# Fitting an antibody to a hydrophobic patch with a charged rim

The site on this Asp23/Gls24 family envelope stress response protein from Tissierellia posed a mixed chemical problem. Its helices exposed methionine, isoleucine and valine beside glutamate and lysine, so an antibody had to cover a greasy surface while leaving the nearby charges paired or solvated.

Target sequence: MNKNKFENGSIKISNDIFYMITAMATIEVEGVKSIVGVPSDAEKINAKNSKKGIEINFLESGIEISVKVSVEYGQKLEEIVKKIQENIKLKVEVMTSIKVLGVNICIESVEK

Starting antibody Fv: VH: EVQLQQSGPELVKPGASVKVSCKASGYTFRDFDIYWVKQNHGESLEWIAYISTYTGKSFYNQKFQGKATVTLDKSSSTAFMHLNSLTSEDSAVYYCARGFLFLDFWGQGTLVTVSA VL: QAVVTQESALTTSPGETVTLTCRSSTGAVTELNLANWVQEKPDHLFSGLIGVLNERVPGVPARFSGSLTGDKAVLTITGAQTEDEAIYFCALFIGKDWVFGGGTKLTVL

Backbone model:
């Protein structure tokens, strides 16, 4: 699956780094409260729990990323979503050189 | 070439504040975050904080909450760290470093000496 | 609170292979700890050596390599040179924090 796109230096371990990059880039955006299912204790963040609120599809020409987030009340939702999408794309592409084909953000809840 | 140029040494009295600058050049500033690190007398290193150069959001080591404040001036590609209420325990060399989940290029360090 | 442990000092000779280790008090070091290796040369000259997924920072000599071996992160210098005499820090991402080891002073005689 991912092996065909990363065969010369990629193994299944490198896929876990995409989840970590995505999580960190998401929480950098003002107004994001949390990523659904991702614990605040990074010792507990792993491939299993990061998949709870982060889904990554590895395709022939790049990757598609989906993130479920909880946001703070009173935020302009369109603006926060756009910033999350832009920061994820920027950080993933800069760090891995893998093209991000799209980033989908689902706002699961709005919290005080 | 990537360069992080820090402001010069500071000699201050207890209770004072200092603001350390870190001017980045040789790369697109918003592509990497800026980390701040303290080097203690025993040469040990402690992470203080980092700031997202894209979003402006900062993250702090709990130990430095209330002690340090990090900010940016995007137009000058410069990061700042403000240290308040200085004591002799704050005497150290302070570094900025560029990264996101890594620290590849470091500033030259800023010596802060707090002396009665 | 996590502690990251490194050898305090090691001595090697030019041409020898030397390994530096980095351990976490919280458990085995994994890829998600994002082990980083940083070199400090005299007069506070810091530079990154090994970053994410054990990738060498551009411009770092090929004799430097990072790996995860057993429960720890490892920096290997294959064919040490006199200019490699320095202090080597590892940093691990543990919880929400970066935690530095105490540094290994490498002497090349």
């Amino acid at each position: 699956m991912n092996k065909n796109k990363f065969e010369n230096g990629s193994i299944k371990i490198s896929n876990d780094i995409f989840y970590m990059i995505t999580a960190m880039a998401t929480i950098e955006v003002e107004g994001v409260k949390s990523i659904v299912g991702v614990p605040s204790d990074a010792e507990k963040i792993n491939a299993k729990n990061s998949k709870k609120g982060i889904e990554i599809n590895f395709l022939e020409s790049g990757i598609e990323i989906s993130v479920k987030v909880s946001v703070e009340y009173g935020q302009k939702l369109e603006e926060i979503v756009k910033k999350i999408q832009e920061n994820i794309k920027l950080k993933v592409e800069v760090m891995t050189s893998i093209k991000v084909l799209g980033v989908n953000i689902c706002i699961e809840s709005v919290e005080k | 070439e990537v360069q992080l140029q820090q402001s010069g040494p500071e000699l201050v009295k207890p209770g004072a504040s200092v603001k350390v600058s870190c001017k980045a050049s040789g790369y697109t500033f918003r592509d990497f975050d800026i980390y701040w690190v303290k080097q203690n007398h025993g040469e040990s290193l402690e992470w203080i904080a980092y700031i997202s150069t894209y979003t402006g959001k900062s993250f702090y080591n709990q130990k430095f909450q209330g002690k340090a404040t990090v900010t940016l001036d995007k137009s000058s590609s410069t990061a700042f760290m403000h240290l308040n209420s200085l004591t002799s325990e704050d005497s150290a060399v302070y570094y900025c470093a560029r990264g996101f989940l890594f620290l590849d290029f470091w500033g030259q360090g800023t010596l802060v000496t707090v002396s009665a | 609170q996590a502690v990251v442990t490194q050898e305090s000092a090691l001595t090697t000779s030019p041409g020898e292979t030397v390994t530096l280790t980095c351990r976490s008090s919280t458990g085995a070091v994994t890829e998600l700890n994002l082990a980083n290796w940083v070199q400090e040369k005299p007069d506070h000259l810091f530079s990154g050596l090994i970053g994410v997924l054990n990738e060498r920072v551009p411009g770092v000599p090929a004799r430097f390599s990072g790996s995860l071996t057993g429960d720890k992160a490892v920096l290997t210098i294959t064919g040490a040179q006199t200019e490699d005499e320095a202090i080597y820090f590892c940093a691990l991402f543990i919880g929400k924090d970066w935690v530095f080891g105490g540094g290994t002073k490498l002497t090349v005689l």

All structures and binding effects were predicted from computer-generated interfaces, not measured. Antibody residues are marked HC (heavy chain) or LC (light chain), and unmarked residues belong to the target. Numbering is sequential along each chain. Each design was compared with the parent sequence, meaning the best one up to that point.

## LC L34F

For the LC L34F variant, predicted affinity rose relative to the starting antibody. In CDR-L1, the leucine had only grazed Ile17 and Met20, whereas phenylalanine lay against both and reached Met95. LC Glu31 also gained contact with Ile17. The larger ring probably filled spare room over the hydrophobic patch, and the mutation was carried forward.

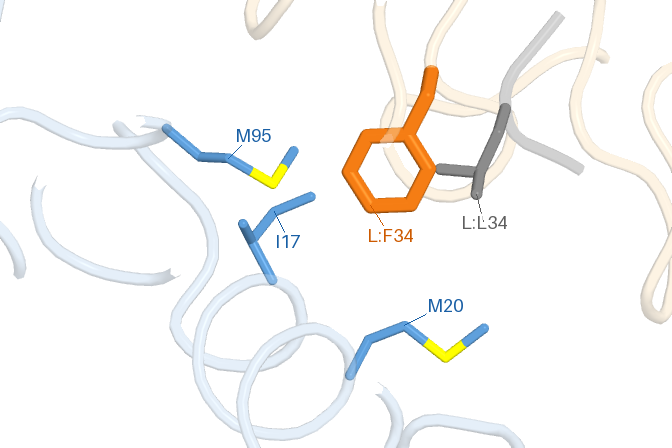
LC L34F beside Ile17, Met20 and Met95, with the old side chain gray, the new one orange and target residues blue. Only one of the repeated predictions is pictured each time, with dashes for its possible hydrogen bonds; some don't hold up in repeat predictions, and the text doesn't count them.

## HC T55P + HC F102L

With HC T55P + HC F102L, the complex was predicted to be far less stable. The CDR-H2 threonine had hydrogen-bonded to the Glu28 backbone; proline, which has no donor, touched only Val29. In CDR-H3, leucine lost the phenylalanine's contact with Val94. Either loss could have mattered, and neither mutation was kept.

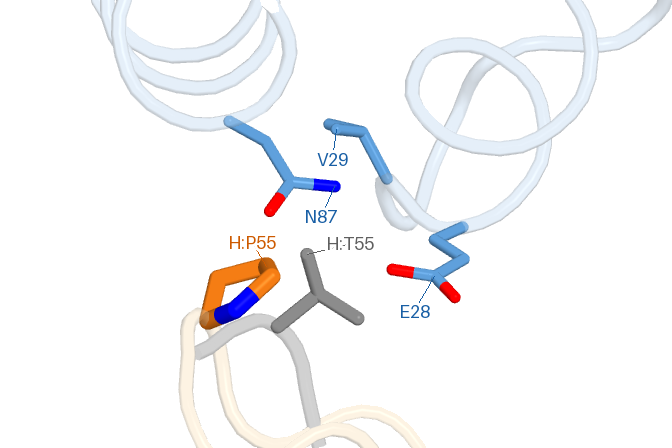
HC T55P with Glu28, Val29 and Asn87.

## HC S52A + LC A35P

Modelling of HC S52A + LC A35P indicated improved binding. The CDR-H2 serine had merely brushed Glu28 and Lys91, while alanine settled against Glu28. HC Phe100 gained Ala25, although HC Tyr50 lost its hydrogen bond to Glu28. LC position 35 had no steady target contact before or after, but an indirect effect on the loop could not be excluded. Both mutations entered the parent sequence.

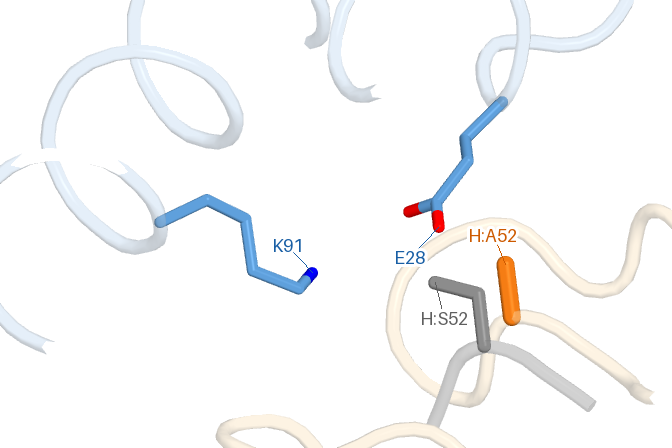
HC S52A with Glu28 and Lys91.

## HC F59V

After HC F59V, predicted affinity was lower. The CDR-H2 ring had rested on Ile27 and Glu28, and valine, apparently too short to span the gap, held neither. Phenylalanine stayed.

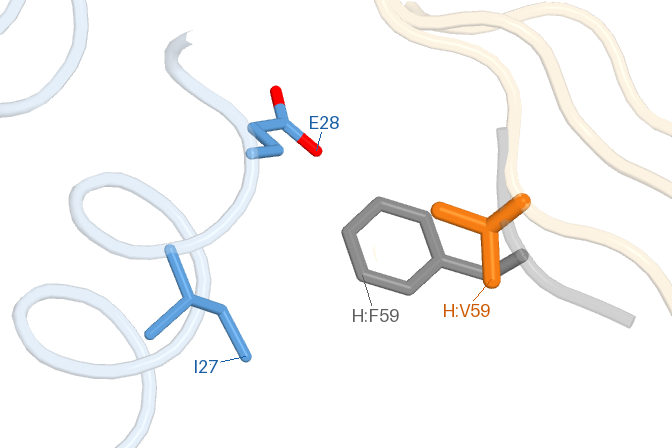
HC F59V with Ile27 and Glu28.

## HC F100V + HC F102W

For the HC F100V + HC F102W variant, predicted affinity stayed about level. Within CDR-H3, valine kept Lys91 and Met95 and added Val94, but gave up Met24, Ala25 and Glu28; tryptophan lost its predecessor's hold on Met95. New contacts elsewhere, including an HC Tyr50 hydrogen bond to Glu28 and LC Phe34 against Ile21, may have compensated. The parent sequence was unchanged.

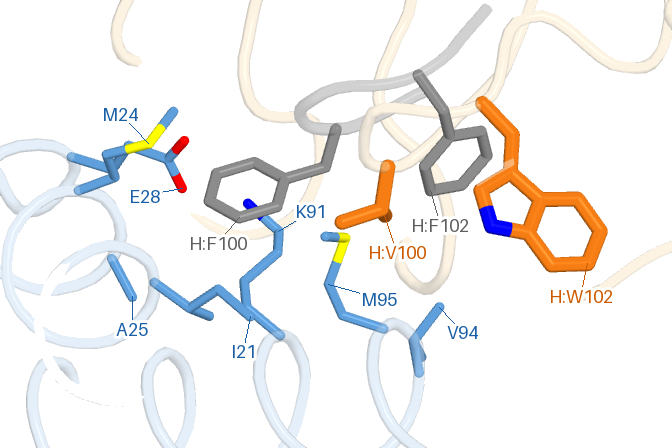
HC F100V + HC F102W with Met24, Ala25, Glu28, Lys91, Val94 and Met95.

## HC D33I + LC L32R

Once the antibody acquired HC D33I + LC L32R, the modelled complex was far less stable. HC Asp33 had sat near the like charge of Glu28, but also formed a salt bridge with Lys91. LC Leu32 had covered Asp16 and Ile17. The variant could not be placed reliably on the target, so its contacts offered no explanation, and the pair was dropped.

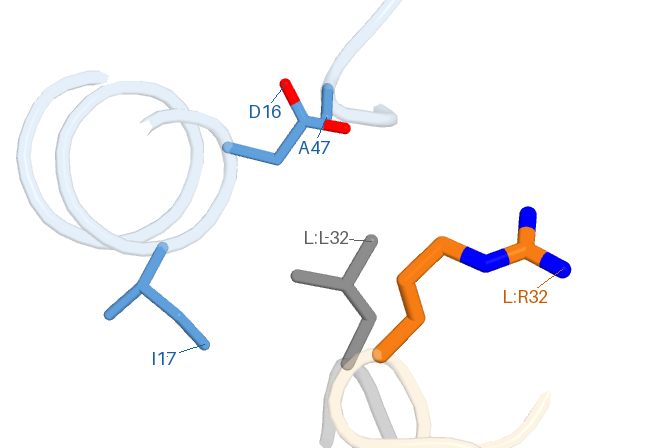
LC L32R, laid onto the earlier design's pose, with Asp16, Ile17 and Ala47.

## HC D31E + HC Y54F

The prediction for HC D31E + HC Y54F was essentially unaltered binding. The longer CDR-H1 acid still touched Leu90. In CDR-H2, phenylalanine stayed against Lys83, Glu86 and Asn87 without the tyrosine's hydrogen bond to Glu86, suggesting that this bond was dispensable. Neither mutation was adopted.

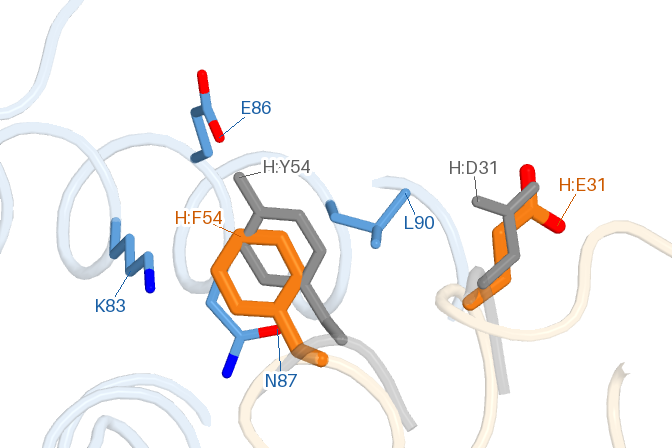
HC D31E + HC Y54F with Lys83, Glu86, Asn87 and Leu90.

## LC K96L

After LC K96L, computed affinity was about the same. The CDR-L3 lysine had leaned on Glu43, and leucine extended that contact to Met24 and Ala42. The broader footprint brought no evident benefit, perhaps because it cost a positive charge near an acid. Lysine remained.

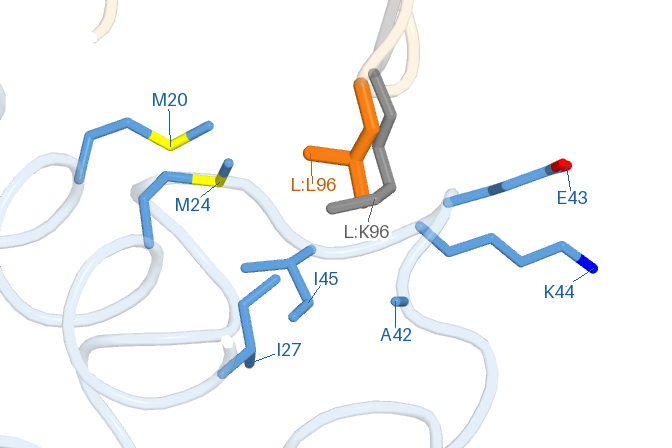
LC K96L with surrounding target residues, including Met24, Ala42 and Glu43.

## LC L53K

For the LC L53K variant, predicted affinity fell. The CDR-L2 leucine had nestled against Ile13, Ile17 and Thr96, while lysine found no lasting partner. This largely nonpolar surface probably offered little to repay desolvating a charge, and leucine was retained.

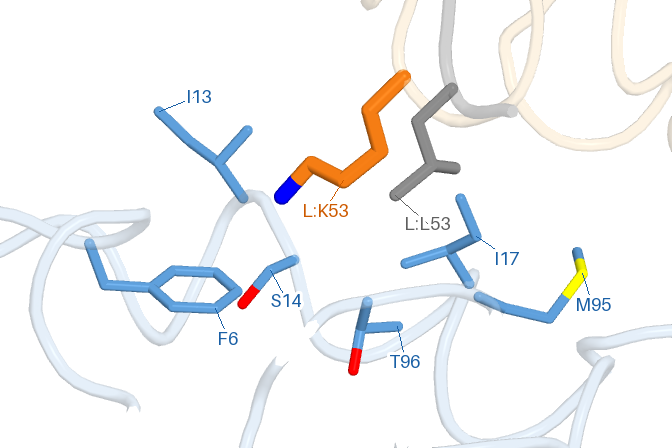
LC L53K with nearby target residues, including Ile13, Ile17 and Thr96.

## HC Y54H

With HC Y54H, the complex was predicted to be about as stable as before. Histidine preserved the hydrogen bond to Glu86 and the contact with Asn87, but no longer reached Lys83. This polar edge seemed tolerant of different rings, and the parent sequence stood.

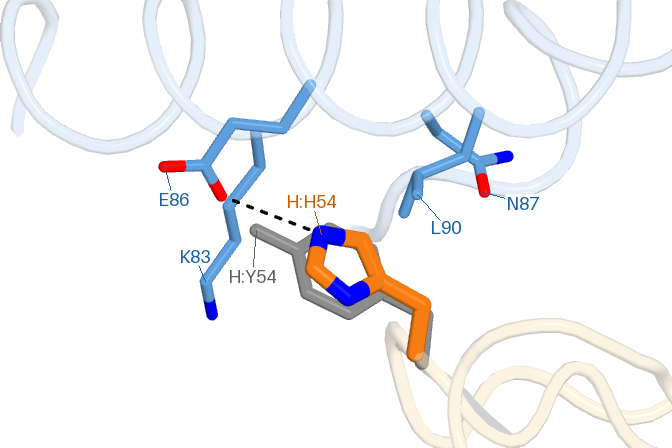
HC Y54H with Lys83, Glu86, Asn87 and Leu90.

## HC L101V

Modelling of HC L101V indicated impaired binding. The shorter CDR-H3 side chain kept Met95 but exchanged Ile21 for Met24. LC Phe34 also gained Met24 while losing Met95, and LC Glu31 left Ile17. HC Phe32 picked up Met95, yet the rearranged core apparently fitted less well, so leucine stayed.

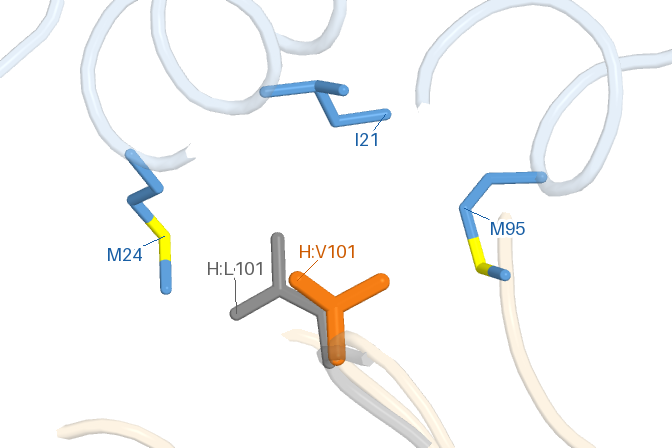
HC L101V with Ile21, Met24 and Met95.

## HC Y54L + LC I94Y

After HC Y54L + LC I94Y, predicted affinity was higher. Leucine held Lys83 and Asn87 but released Glu86, which now formed a salt bridge with HC Arg30. Removing the ring may have let the arginine approach. In CDR-L3, the new tyrosine just skimmed Glu43, where isoleucine had made no steady contact. Their contributions could not be separated, and both mutations joined the parent sequence.

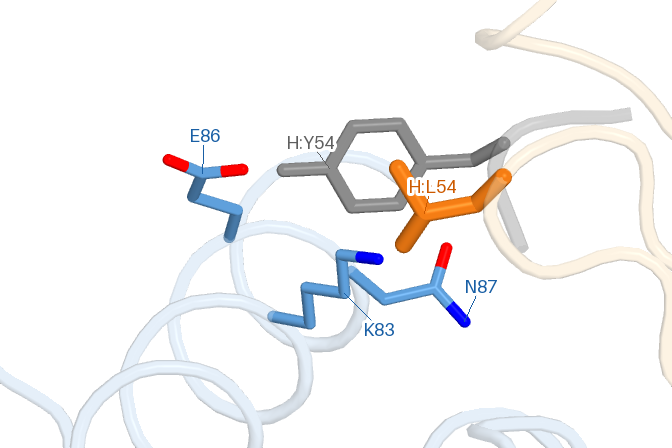
HC Y54L with Lys83, Glu86 and Asn87.

## HC L54Y + LC F34L

For the HC L54Y + LC F34L variant, a double reversion, predicted affinity fell sharply. Tyrosine recovered its hydrogen bond to Glu86, and the HC Arg30 salt bridge disappeared. LC Leu34 lost Met20 and Met95 and scarcely reached Ile17. The light-chain loss agreed with the earlier LC L34F result, but the tyrosine's share remained uncertain. Both reversions were discarded.

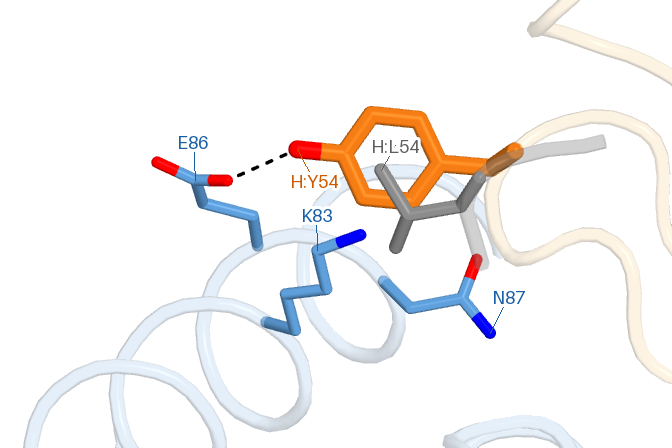
HC L54Y with Lys83, Glu86 and Asn87.

## HC A52L

With HC A52L, the complex was expected to be far less stable. Leucine still touched Glu28, but HC Thr55 lost Val29 and its hydrogen bond to the Glu28 backbone, and HC Phe59 lost Ile27. The extra bulk probably pushed CDR-H2 away from the target. Alanine was kept.

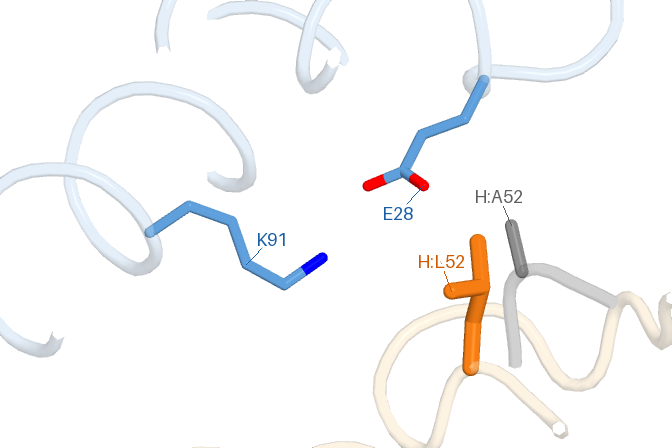
HC A52L with Glu28 and Lys91.

## HC R30H + HC A52M

The prediction for HC R30H + HC A52M was severely impaired binding. Histidine did not replace the arginine's salt bridge to Glu86. Methionine stayed on Glu28, but HC Thr55 again lost its backbone hydrogen bond there, and HC Leu101 left Met24. Crowding and the missing charge pair were both plausible causes, and neither mutation was retained.

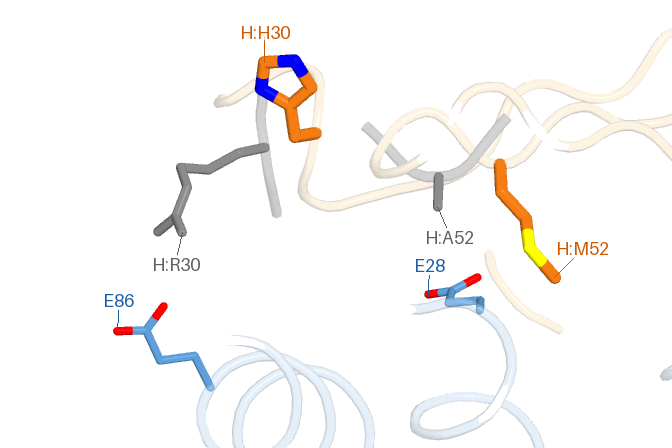
HC R30H + HC A52M with Glu28 and Glu86.

## HC F59S + HC F102D

After HC F59S + HC F102D, computed affinity was much lower. Serine gave up the ring's contacts with Ile27, Glu28 and Ala42. Aspartate made only glancing contact with Met95, and neighbouring HC Leu101 lost Met24 and Met95. Removing both rings and placing a charge beside the hydrophobic patch probably undermined the packing. The pair was rejected.

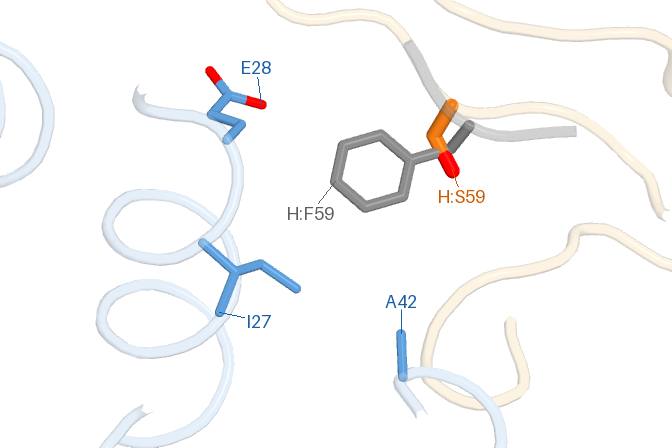
HC F59S with Ile27, Glu28 and Ala42.

## HC S52A + HC Y54L + LC L34F + LC A35P + LC I94Y

The best design overall carried these mutations. It was predicted to bind far better than the starting antibody, and its interface was modelled with confidence.

Final sequence: VH: EVQLQQSGPELVKPGASVKVSCKASGYTFRDFDIYWVKQNHGESLEWIAYIATLTGKSFYNQKFQGKATVTLDKSSSTAFMHLNSLTSEDSAVYYCARGFLFLDFWGQGTLVTVSA VL: QAVVTQESALTTSPGETVTLTCRSSTGAVTELNFPNWVQEKPDHLFSGLIGVLNERVPGVPARFSGSLTGDKAVLTITGAQTEDEAIYFCALFYGKDWVFGGGTKLTVL

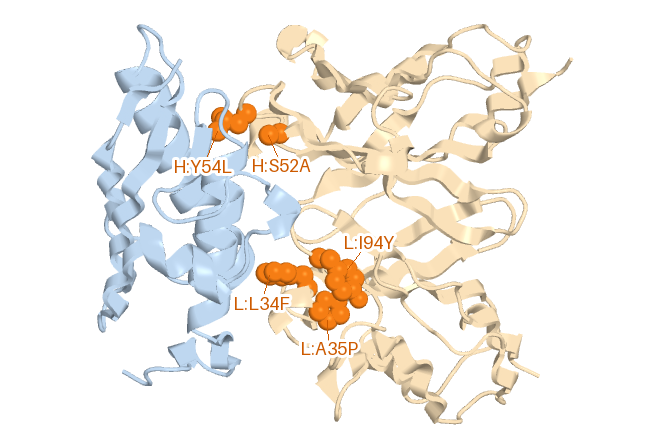
The whole final complex, with the target pale blue, the antibody pale orange and side chains that differ from the start as orange spheres.

The predictions favored generous hydrophobic cover for Ile17, Met20, Ile21, Met24 and Met95. Single mutations supported phenylalanine at LC 34 and leucine at LC 53 and HC 101. HC Phe100 and HC Phe102 also lay on this patch, although one joint replacement was tolerated. Around Glu28, the favored arrangement was a small HC Ala52, a hydrogen-bonding HC Thr55 and an HC Phe59 ring long enough to reach Ile27.

At the rim, HC 54 and LC 96 tolerated more variety, and the best model combined HC Leu54 with a salt bridge from HC Arg30 to Glu86. The predictions argued against bulk at HC 52, shorter side chains at HC 59 or HC 101, and new charges against the hydrophobic patch.